Substitutions in a helical minibinder against a DUF2267 protein

The starting design is a 90-residue minibinder that rests two helices against a largely loop-built patch of its target, a DUF2267 domain-containing protein from Rhodobacterales. All structures and binding effects here come from computer prediction, not laboratory measurement.

Target: MPMPWTFRHPGKEWTAFLDDIREIMDTPSSNVAYTAAEGVFAAFRARLSIQTALDFAQVLPSVPRALFVQGWRVADPLPWAGPDDYLAEVRALRADHNFVSDNAVEAVSYALHRALRPGDLDRALARIGPEAQAFWRLEGYAPEDLAPGIR

Starting binder: NPELAKVRAQKPIVYAIMRIIKKMIDRLKAELARLKKKKKGGGDNDPEIQRIQAMIDQLKPILNALFVYHDYLEDLEEELEEEEEEEENQ

Structure prediction before any mutation:
Amino acid sequence: MPMPWTFRHPGKEWTAFLDDIREIMDTPSSNVAYTAAEGVFAAFRARLSIQTALDFAQVLPSVPRALFVQGWRVADPLPWAGPDDYLAEVRALRADHNFVSDNAVEAVSYALHRALRPGDLDRALARIGPEAQAFWRLEGYAPEDLAPGIR
Amino acid sequence: NPELAKVRAQKPIVYAIMRIIKKMIDRLKAELARLKKKKKGGGDNDPEIQRIQAMIDQLKPILNALFVYHDYLEDLEEELEEEEEEEENQ
């Protein structure tokens, strides 16, 4: 059986993912884009039960999946919050050297929607619930804007 | 390690400069938005709006260059830390 695409071409997928984040955040820095992805994944993951987080990780491409579980310490789920709270958590990740822009959650959501097949993220989020849908919700994007860039 | 110490000293200085310029740009963008709300037609030909946009356009490339340089310093720091760990483990 051939390996899945995400294990054959992880570098291409990862580069495209960071490129999408950098575009939305209007920054040339891959390290800022990485920090945004790490922080947004950590904020989202913190609200999920262990099984729900593992189920969600299964829909991710291989490198984002690895990032999603990186540094994870198992704990009781935090309550869902609001956009300002999530952004504050992202910025706290490297508080002394963090240049993540205010639209970091939007940028990571944009990149993640484009990294998956159309509708896959929305279906995964619907299985979790309305707070998860709200976390990743994009406004002002047409479906063609979210079509994969290199797949 | 004197080269690692130089990089560690430079990073916070570059970061501080980046923060100052980012704040300048953010303030200019906020003032631009405020003026555009006050002007009929969005103020495309308003000299004050044009001046503020020109200031943003001058600062953005400087900030972008500093982002690239800061990324370089982070990459160099990681490389030097790995070299130091390898020497300690021999």

The binder's first helix gathers around target Phe99, while its second lies along the target stretch from Asp26 to Val32. Each mutant is built on and compared with the baseline, the best design so far, beginning with this one.

In the binder, Arg19 rests on target Phe99, Lys60 forms a salt bridge with target Asp26, and Glu74 pairs with target Asn31 and Arg94. Is it true that R19E+K60L+E74D costs predicted binding?

Result: True, and the mutant has no reliable placement. Removing one salt bridge and shortening the side chain of another may explain this, though the charge reversal beside Phe99 could also contribute.

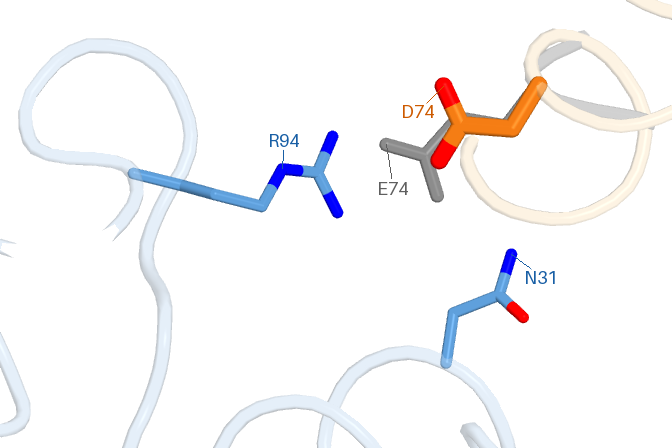
E74D near target Asn31 and Arg94, overlaid on the baseline pose, with the old side chain gray, the new one orange and target residues blue. Each close-up shows one of several predicted models, with close polar atoms joined by dashes; the text follows the consensus of the predictions, so the two can differ.

Binder Met18 packs against target Phe99. Does M18A weaken or strengthen the grip?

Result: It weakens the predicted grip, leaving the pose uncertain. In this design, methionine probably provides nonpolar cover for the ring that a lone methyl group cannot.

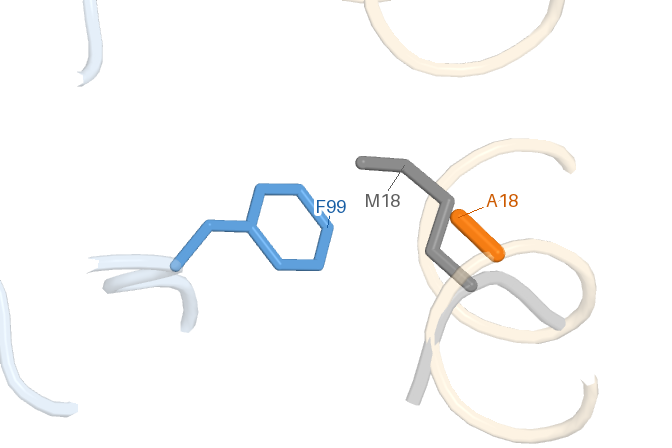
M18A beside target Phe99.

Binder Lys22 lies against target Phe99. Binder Asp71 hydrogen-bonds to target Ser29 and the Ser30 backbone, and Glu74 engages target Asn31 and Arg94. Does K22R+D71A+E74Q favour or disfavour binding?

Result: It disfavours predicted binding, and no dependable pose emerges. Alanine cannot make the hydrogen bonds of Asp71 and glutamine cannot form a salt bridge, but the blame cannot be divided.

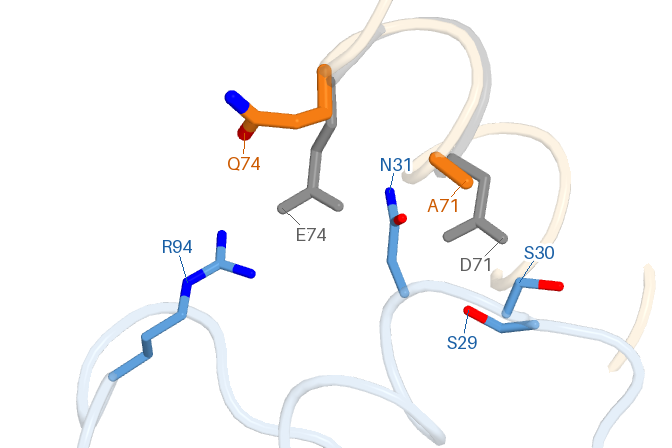
D71A+E74Q overlaid on the baseline pose, near target Ser29, Ser30, Asn31 and Arg94.

Binder Tyr15 contacts target Asp96, His97 and Phe99 and hydrogen-bonds to the Asn98 backbone. On the binder's second helix, Asp71 holds target Ser29 and Ser30 while Asp75 grazes Asn31; binder Pro12 has no steady partner. What is your estimate for P12Q+Y15N+D71N+D75T?

Result: Binding weakens by this estimate, with no trustworthy pose. Losing both the tyrosine ring and the charge at 71 plausibly loosens both helices.

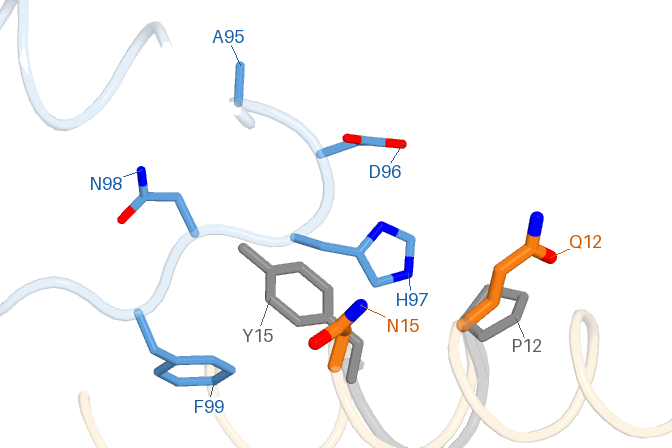
Y15N+P12Q overlaid on the baseline pose, beside target Ala95 through Phe99.

Binder Phe67 spans target Pro28, Ser29, Val32 and Phe99. Would F67L be preferred over the baseline?

Result: Yes, it is predicted to bind better and becomes the baseline. Leu67 packs against Ser29 and Phe99, and binder Lys22 now sits near the like-charged target Arg91. A smaller nonpolar side chain may fit more easily between the two target loops, even though it touches less.

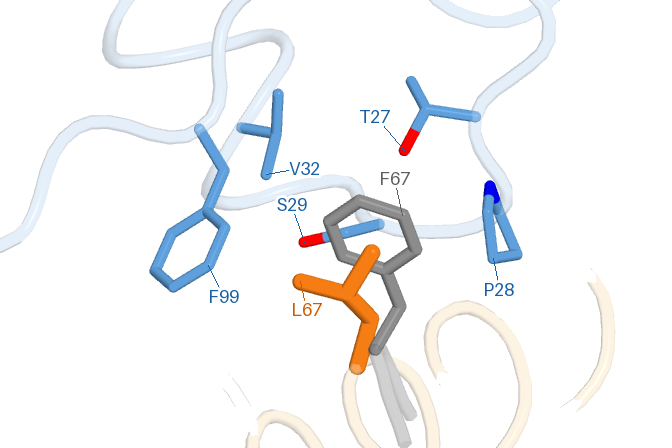
F67L among target Pro28, Ser29, Val32 and Phe99.

Binder Arg27, in the first helix, makes no lasting target contact. Is R27E a gain-of-affinity substitution?

Result: No, predicted affinity falls and the pose becomes doubtful. The contacts do not explain this; making the binder more negative could act indirectly.

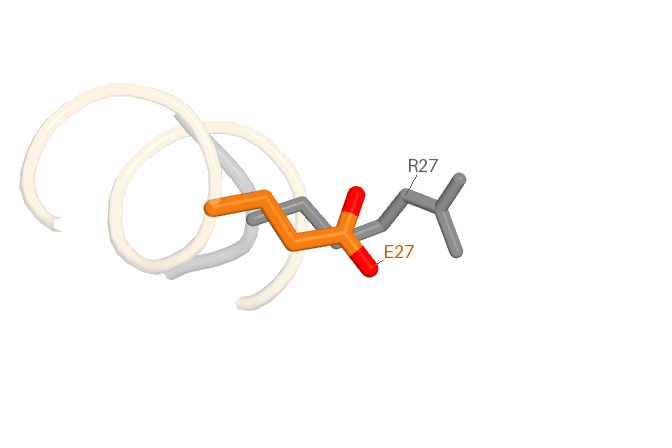
R27E, with no target residue close enough to draw.

Binder Arg19 brushes target Asp96 and Phe99. On the binder's second helix, Asn64 rests on target Pro28, Leu67 meets Ser29 and Phe99, and Glu74 hydrogen-bonds to Asn31. True or false: does R19K+N64I+L67H+E74L lose binding?

Result: True, the predicted loss is large and no convincing pose remains. A polar histidine in the nonpolar spot beside Phe99 is one suspect, and leucine at 74 cannot hydrogen-bond to Asn31.

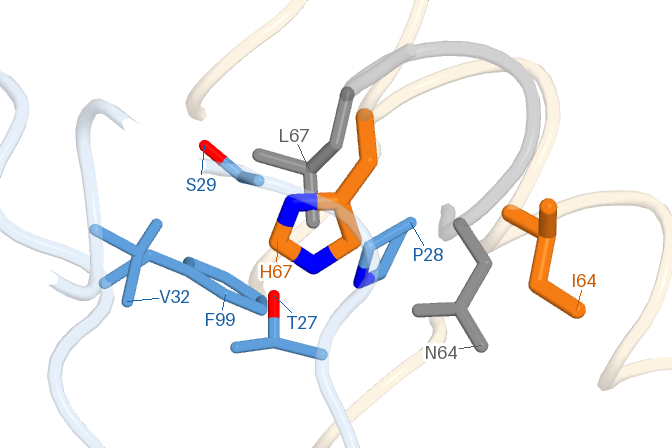
L67H+N64I near target Pro28, Ser29, Val32 and Phe99.

Binder Lys22 touches target Phe99, with its positive charge close to target Arg91. Does K22F loosen or tighten the hold?

Result: It tightens the predicted hold and is carried forward. Phe22 packs against both Phe99 and Val100, and binder Asp26 gains a salt bridge with Arg91, although binder Asp71 stops packing on target Ser29. The likely benefit is twofold: a repulsion disappears, and a nonpolar ring meets nonpolar neighbours.

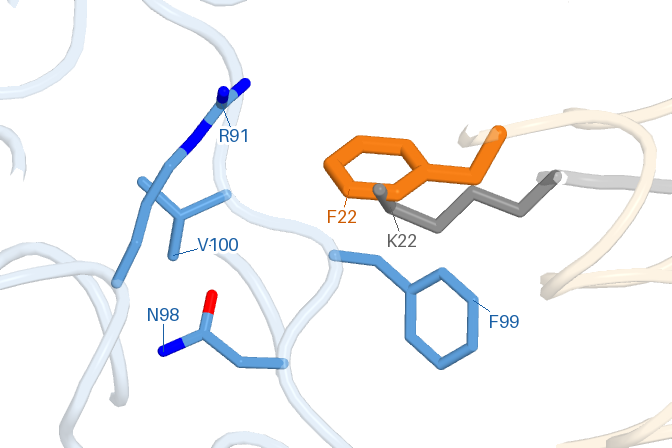
K22F near target Arg91, Phe99 and Val100.

Binder Asn64 sits on target Pro28, while binder Arg27 and the loop residue Gly43 have no steady partners. Does R27A+G43S+N64D help or hinder binding?

Result: It greatly hinders predicted binding, leaving no credible pose. Asp64 puts a negative charge in the region of target Asp26, but Arg27 is also removed again and a flexible glycine is lost, so the cause is unresolved.

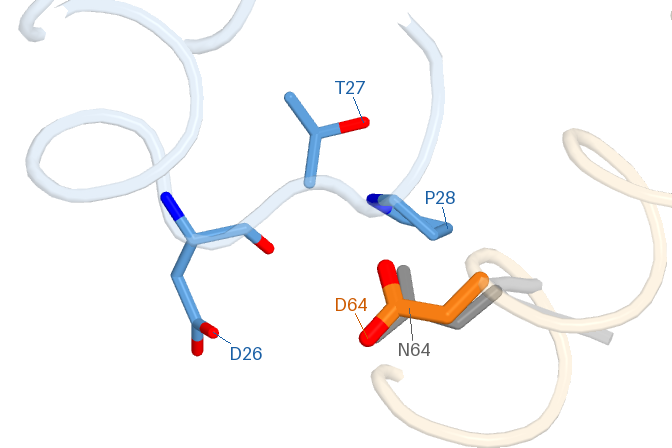
N64D overlaid on the baseline pose, near target Asp26, Thr27 and Pro28.

Binder Met18 still contacts target Phe99, whereas binder Lys6 and Ile49 make no regular contact. Would you expect K6A+M18A+I49V to strengthen, weaken or preserve binding?

Result: Predicted binding is roughly preserved, and the baseline stays. Ala18 still reaches Phe99, binder Arg19 gains hydrogen bonds to the target Ala95 and Asp96 backbones, and binder Leu67 loses a contact with target Pro28. M18A hurt earlier, so perhaps Phe22 now supplies the cover that methionine once did.

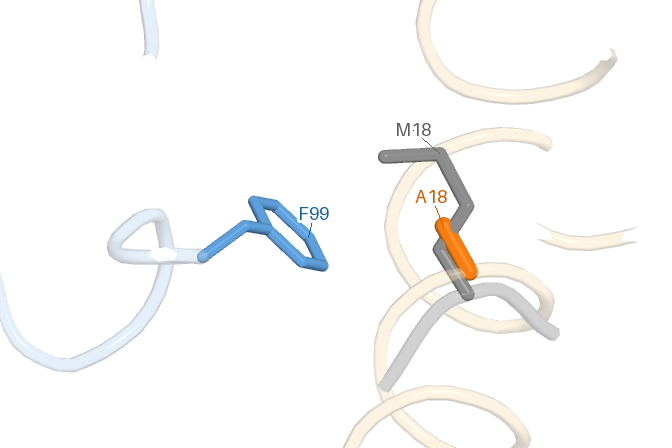
M18A next to target Phe99.

Binder Tyr15 lies along target Asp96, His97 and Phe99, hydrogen-bonding to the Asp96 backbone. Binder Phe22 covers target Phe99 and Val100, and binder Asp71 bonds to target Ser29 and Asn31. Would Y15F+F22I+D71Q outdo the baseline?

Result: No, the baseline is predicted to bind far better, and the mutant cannot be placed with confidence. Each substitution looks modest, yet together they remove a hydroxyl, a ring and a charge from three likely anchors.

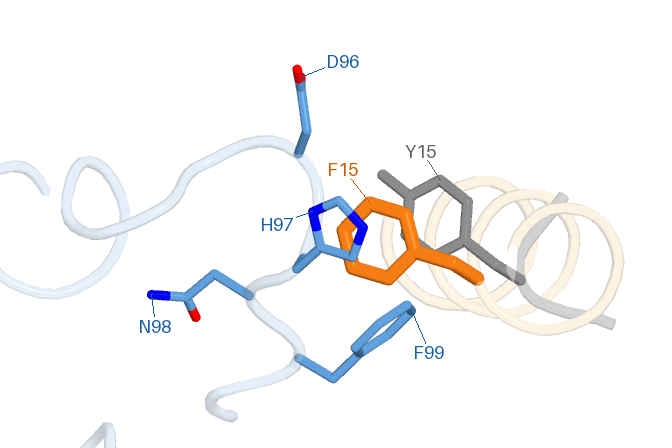
Y15F overlaid on the baseline pose, beside target Asp96, His97, Asn98 and Phe99.

Binder Met18 touches target Phe99, binder Arg19 forms a salt bridge with target Asp96, and binder Lys29 just reaches target Asp102. Does M18F+R19K+K29H raise affinity?

Result: No, predicted affinity drops sharply and the pose is unreliable. Another ring may overcrowd Phe99, and lysine keeps the charge of arginine without its broad hydrogen-bonding group. Neither idea is tested alone.

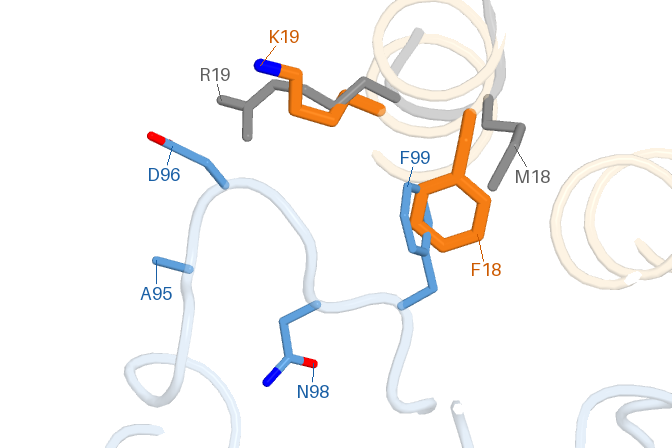
R19K+M18F overlaid on the baseline pose, near target Ala95, Asp96, Asn98 and Phe99.

Binder Tyr15 holds the target loop at Asp96, His97 and Phe99, binder Leu67 contacts target Pro28 and Phe99, and binder Glu74 bonds to target Asn31. Is it true that Y15L+L67F+E74D gives up binding?

Result: True, predicted binding is lower. Leu15 keeps His97 and Phe99 but loses Asp96 and the hydrogen bond, and the shorter Asp74 hardly reaches Asn31. Phe67 regains target Ser29 and Val32, but that wider reach apparently does not compensate, consistent with the earlier preference for leucine.

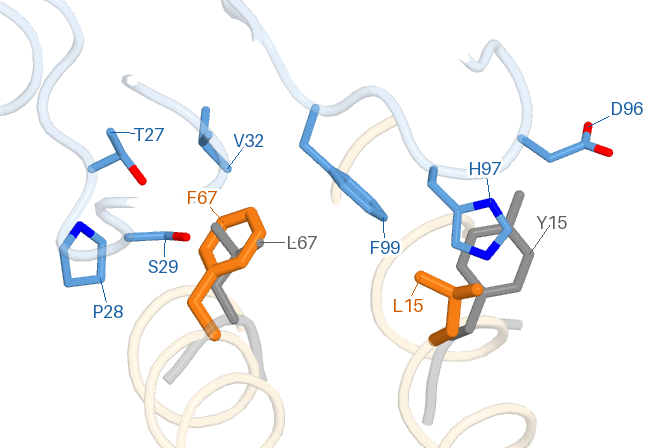
L67F+Y15L near target Pro28, Ser29, Val32, Asp96, His97 and Phe99.

Binder Met18 rests on target Phe99, while binder Ile17 and Glu86 have no stable target contacts. Does I17P+M18A+E86A weaken or strengthen the grip?

Result: It strengthens the predicted grip and becomes the baseline. Ala18 keeps Phe99, binder Asp71 packs on target Ser29 again, and binder Leu67 leaves target Pro28. Pro17 and Ala86 gain no partners. Proline usually disturbs a helix and might adjust this one's fit, but the contacts do not explain the gain.

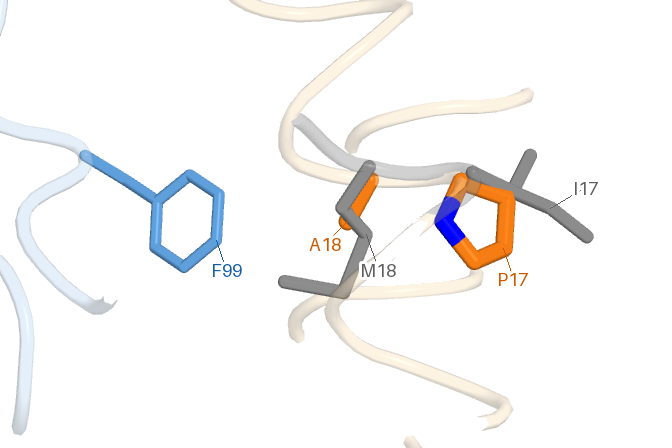
M18A+I17P near target Phe99.

Binder Asn64 contacts target Pro28, while binder His70 and the loop residue Asn45 lack steady partners. Does N45G+N64D+H70L favour or disfavour binding?

Result: It favours predicted binding, and all three substitutions are kept. Asp64 stays on Pro28, Leu70 lightly touches target Phe99, and binder Glu74 loses its hydrogen bond to target Asn31. Leucine may extend the nonpolar rim around Phe99, and glycine may relax the binder's loop. N64D also appeared in a much poorer mutant, so its accompanying substitutions or the background probably matter.

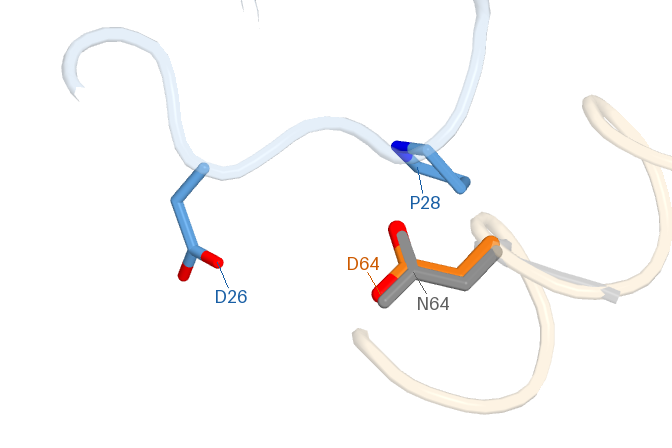
N64D near target Asp26 and Pro28.

Binder Pro12, Ile21, Met55 and Glu82 all lack steady target contacts. What is your estimate for P12E+I21V+M55Q+E82A?

Result: Binding strengthens by this estimate, and the mutant becomes the baseline. Glu12 forms a hydrogen bond with target His97, while the other three remain without partners. That bond is the most visible explanation, though no mutant isolates it.

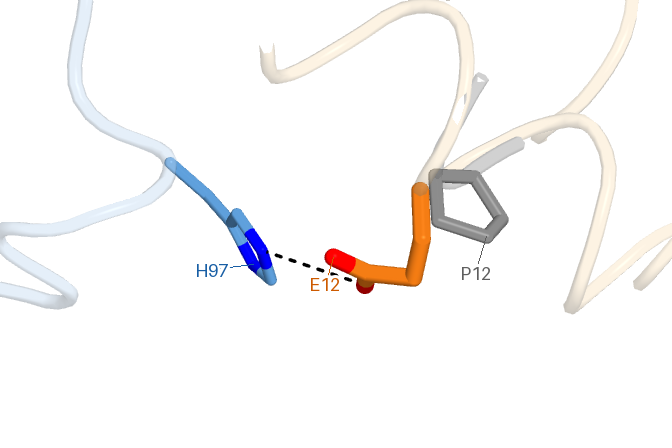
P12E beside target His97.

This last mutant is the best overall, predicted to bind far better than the start and with a confidently modelled interface.

Final binder: NPELAKVRAQKEIVYAPARIVFKMIDRLKAELARLKKKKKGGGDGDPEIQRIQAQIDQLKPILDALLVYLDYLEDLEEELEAEEEAEENQ

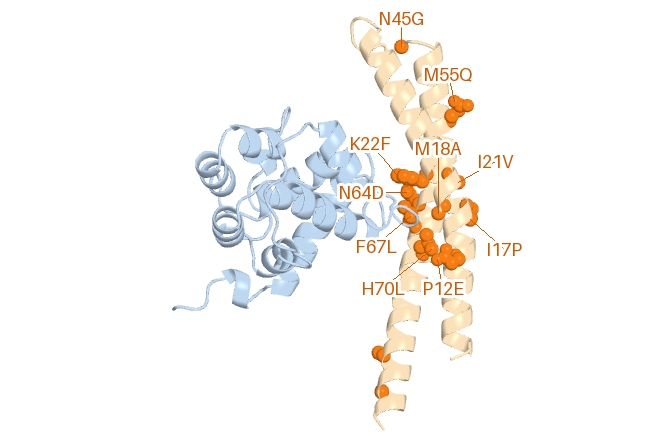
The final complex, with the target pale blue, the binder pale orange and side chains that differ from the start as orange spheres.

The predictions favour a snug nonpolar collar around target Phe99, formed by binder Tyr15, Ala18, Arg19, Phe22 and Leu67. The clearest preferences, each tested alone, are phenylalanine over lysine at 22, near target Val100 and Arg91, and leucine over phenylalanine at 67. Alanine at 18 is tolerated only in the later designs carrying both.

Around that core, the favoured design uses polar anchors. Binder Asp71 hydrogen-bonds to target Ser29, Ser30 and Asn31, binder Arg19 to the target Asp96 backbone, and binder Glu12 to target His97. Binder Lys60 pairs with target Asp26, and binder Asp26 with target Arg91, while binder Asp64 and Val68 cover target Pro28.

The predictions argue against a positive charge at binder position 22 and against glutamate at 27, despite that position's lack of contacts. They also counsel keeping Tyr15, Arg19, Asp71 and Glu74 and avoiding phenylalanine at 18 or histidine at 67, though that evidence comes only from combined substitutions.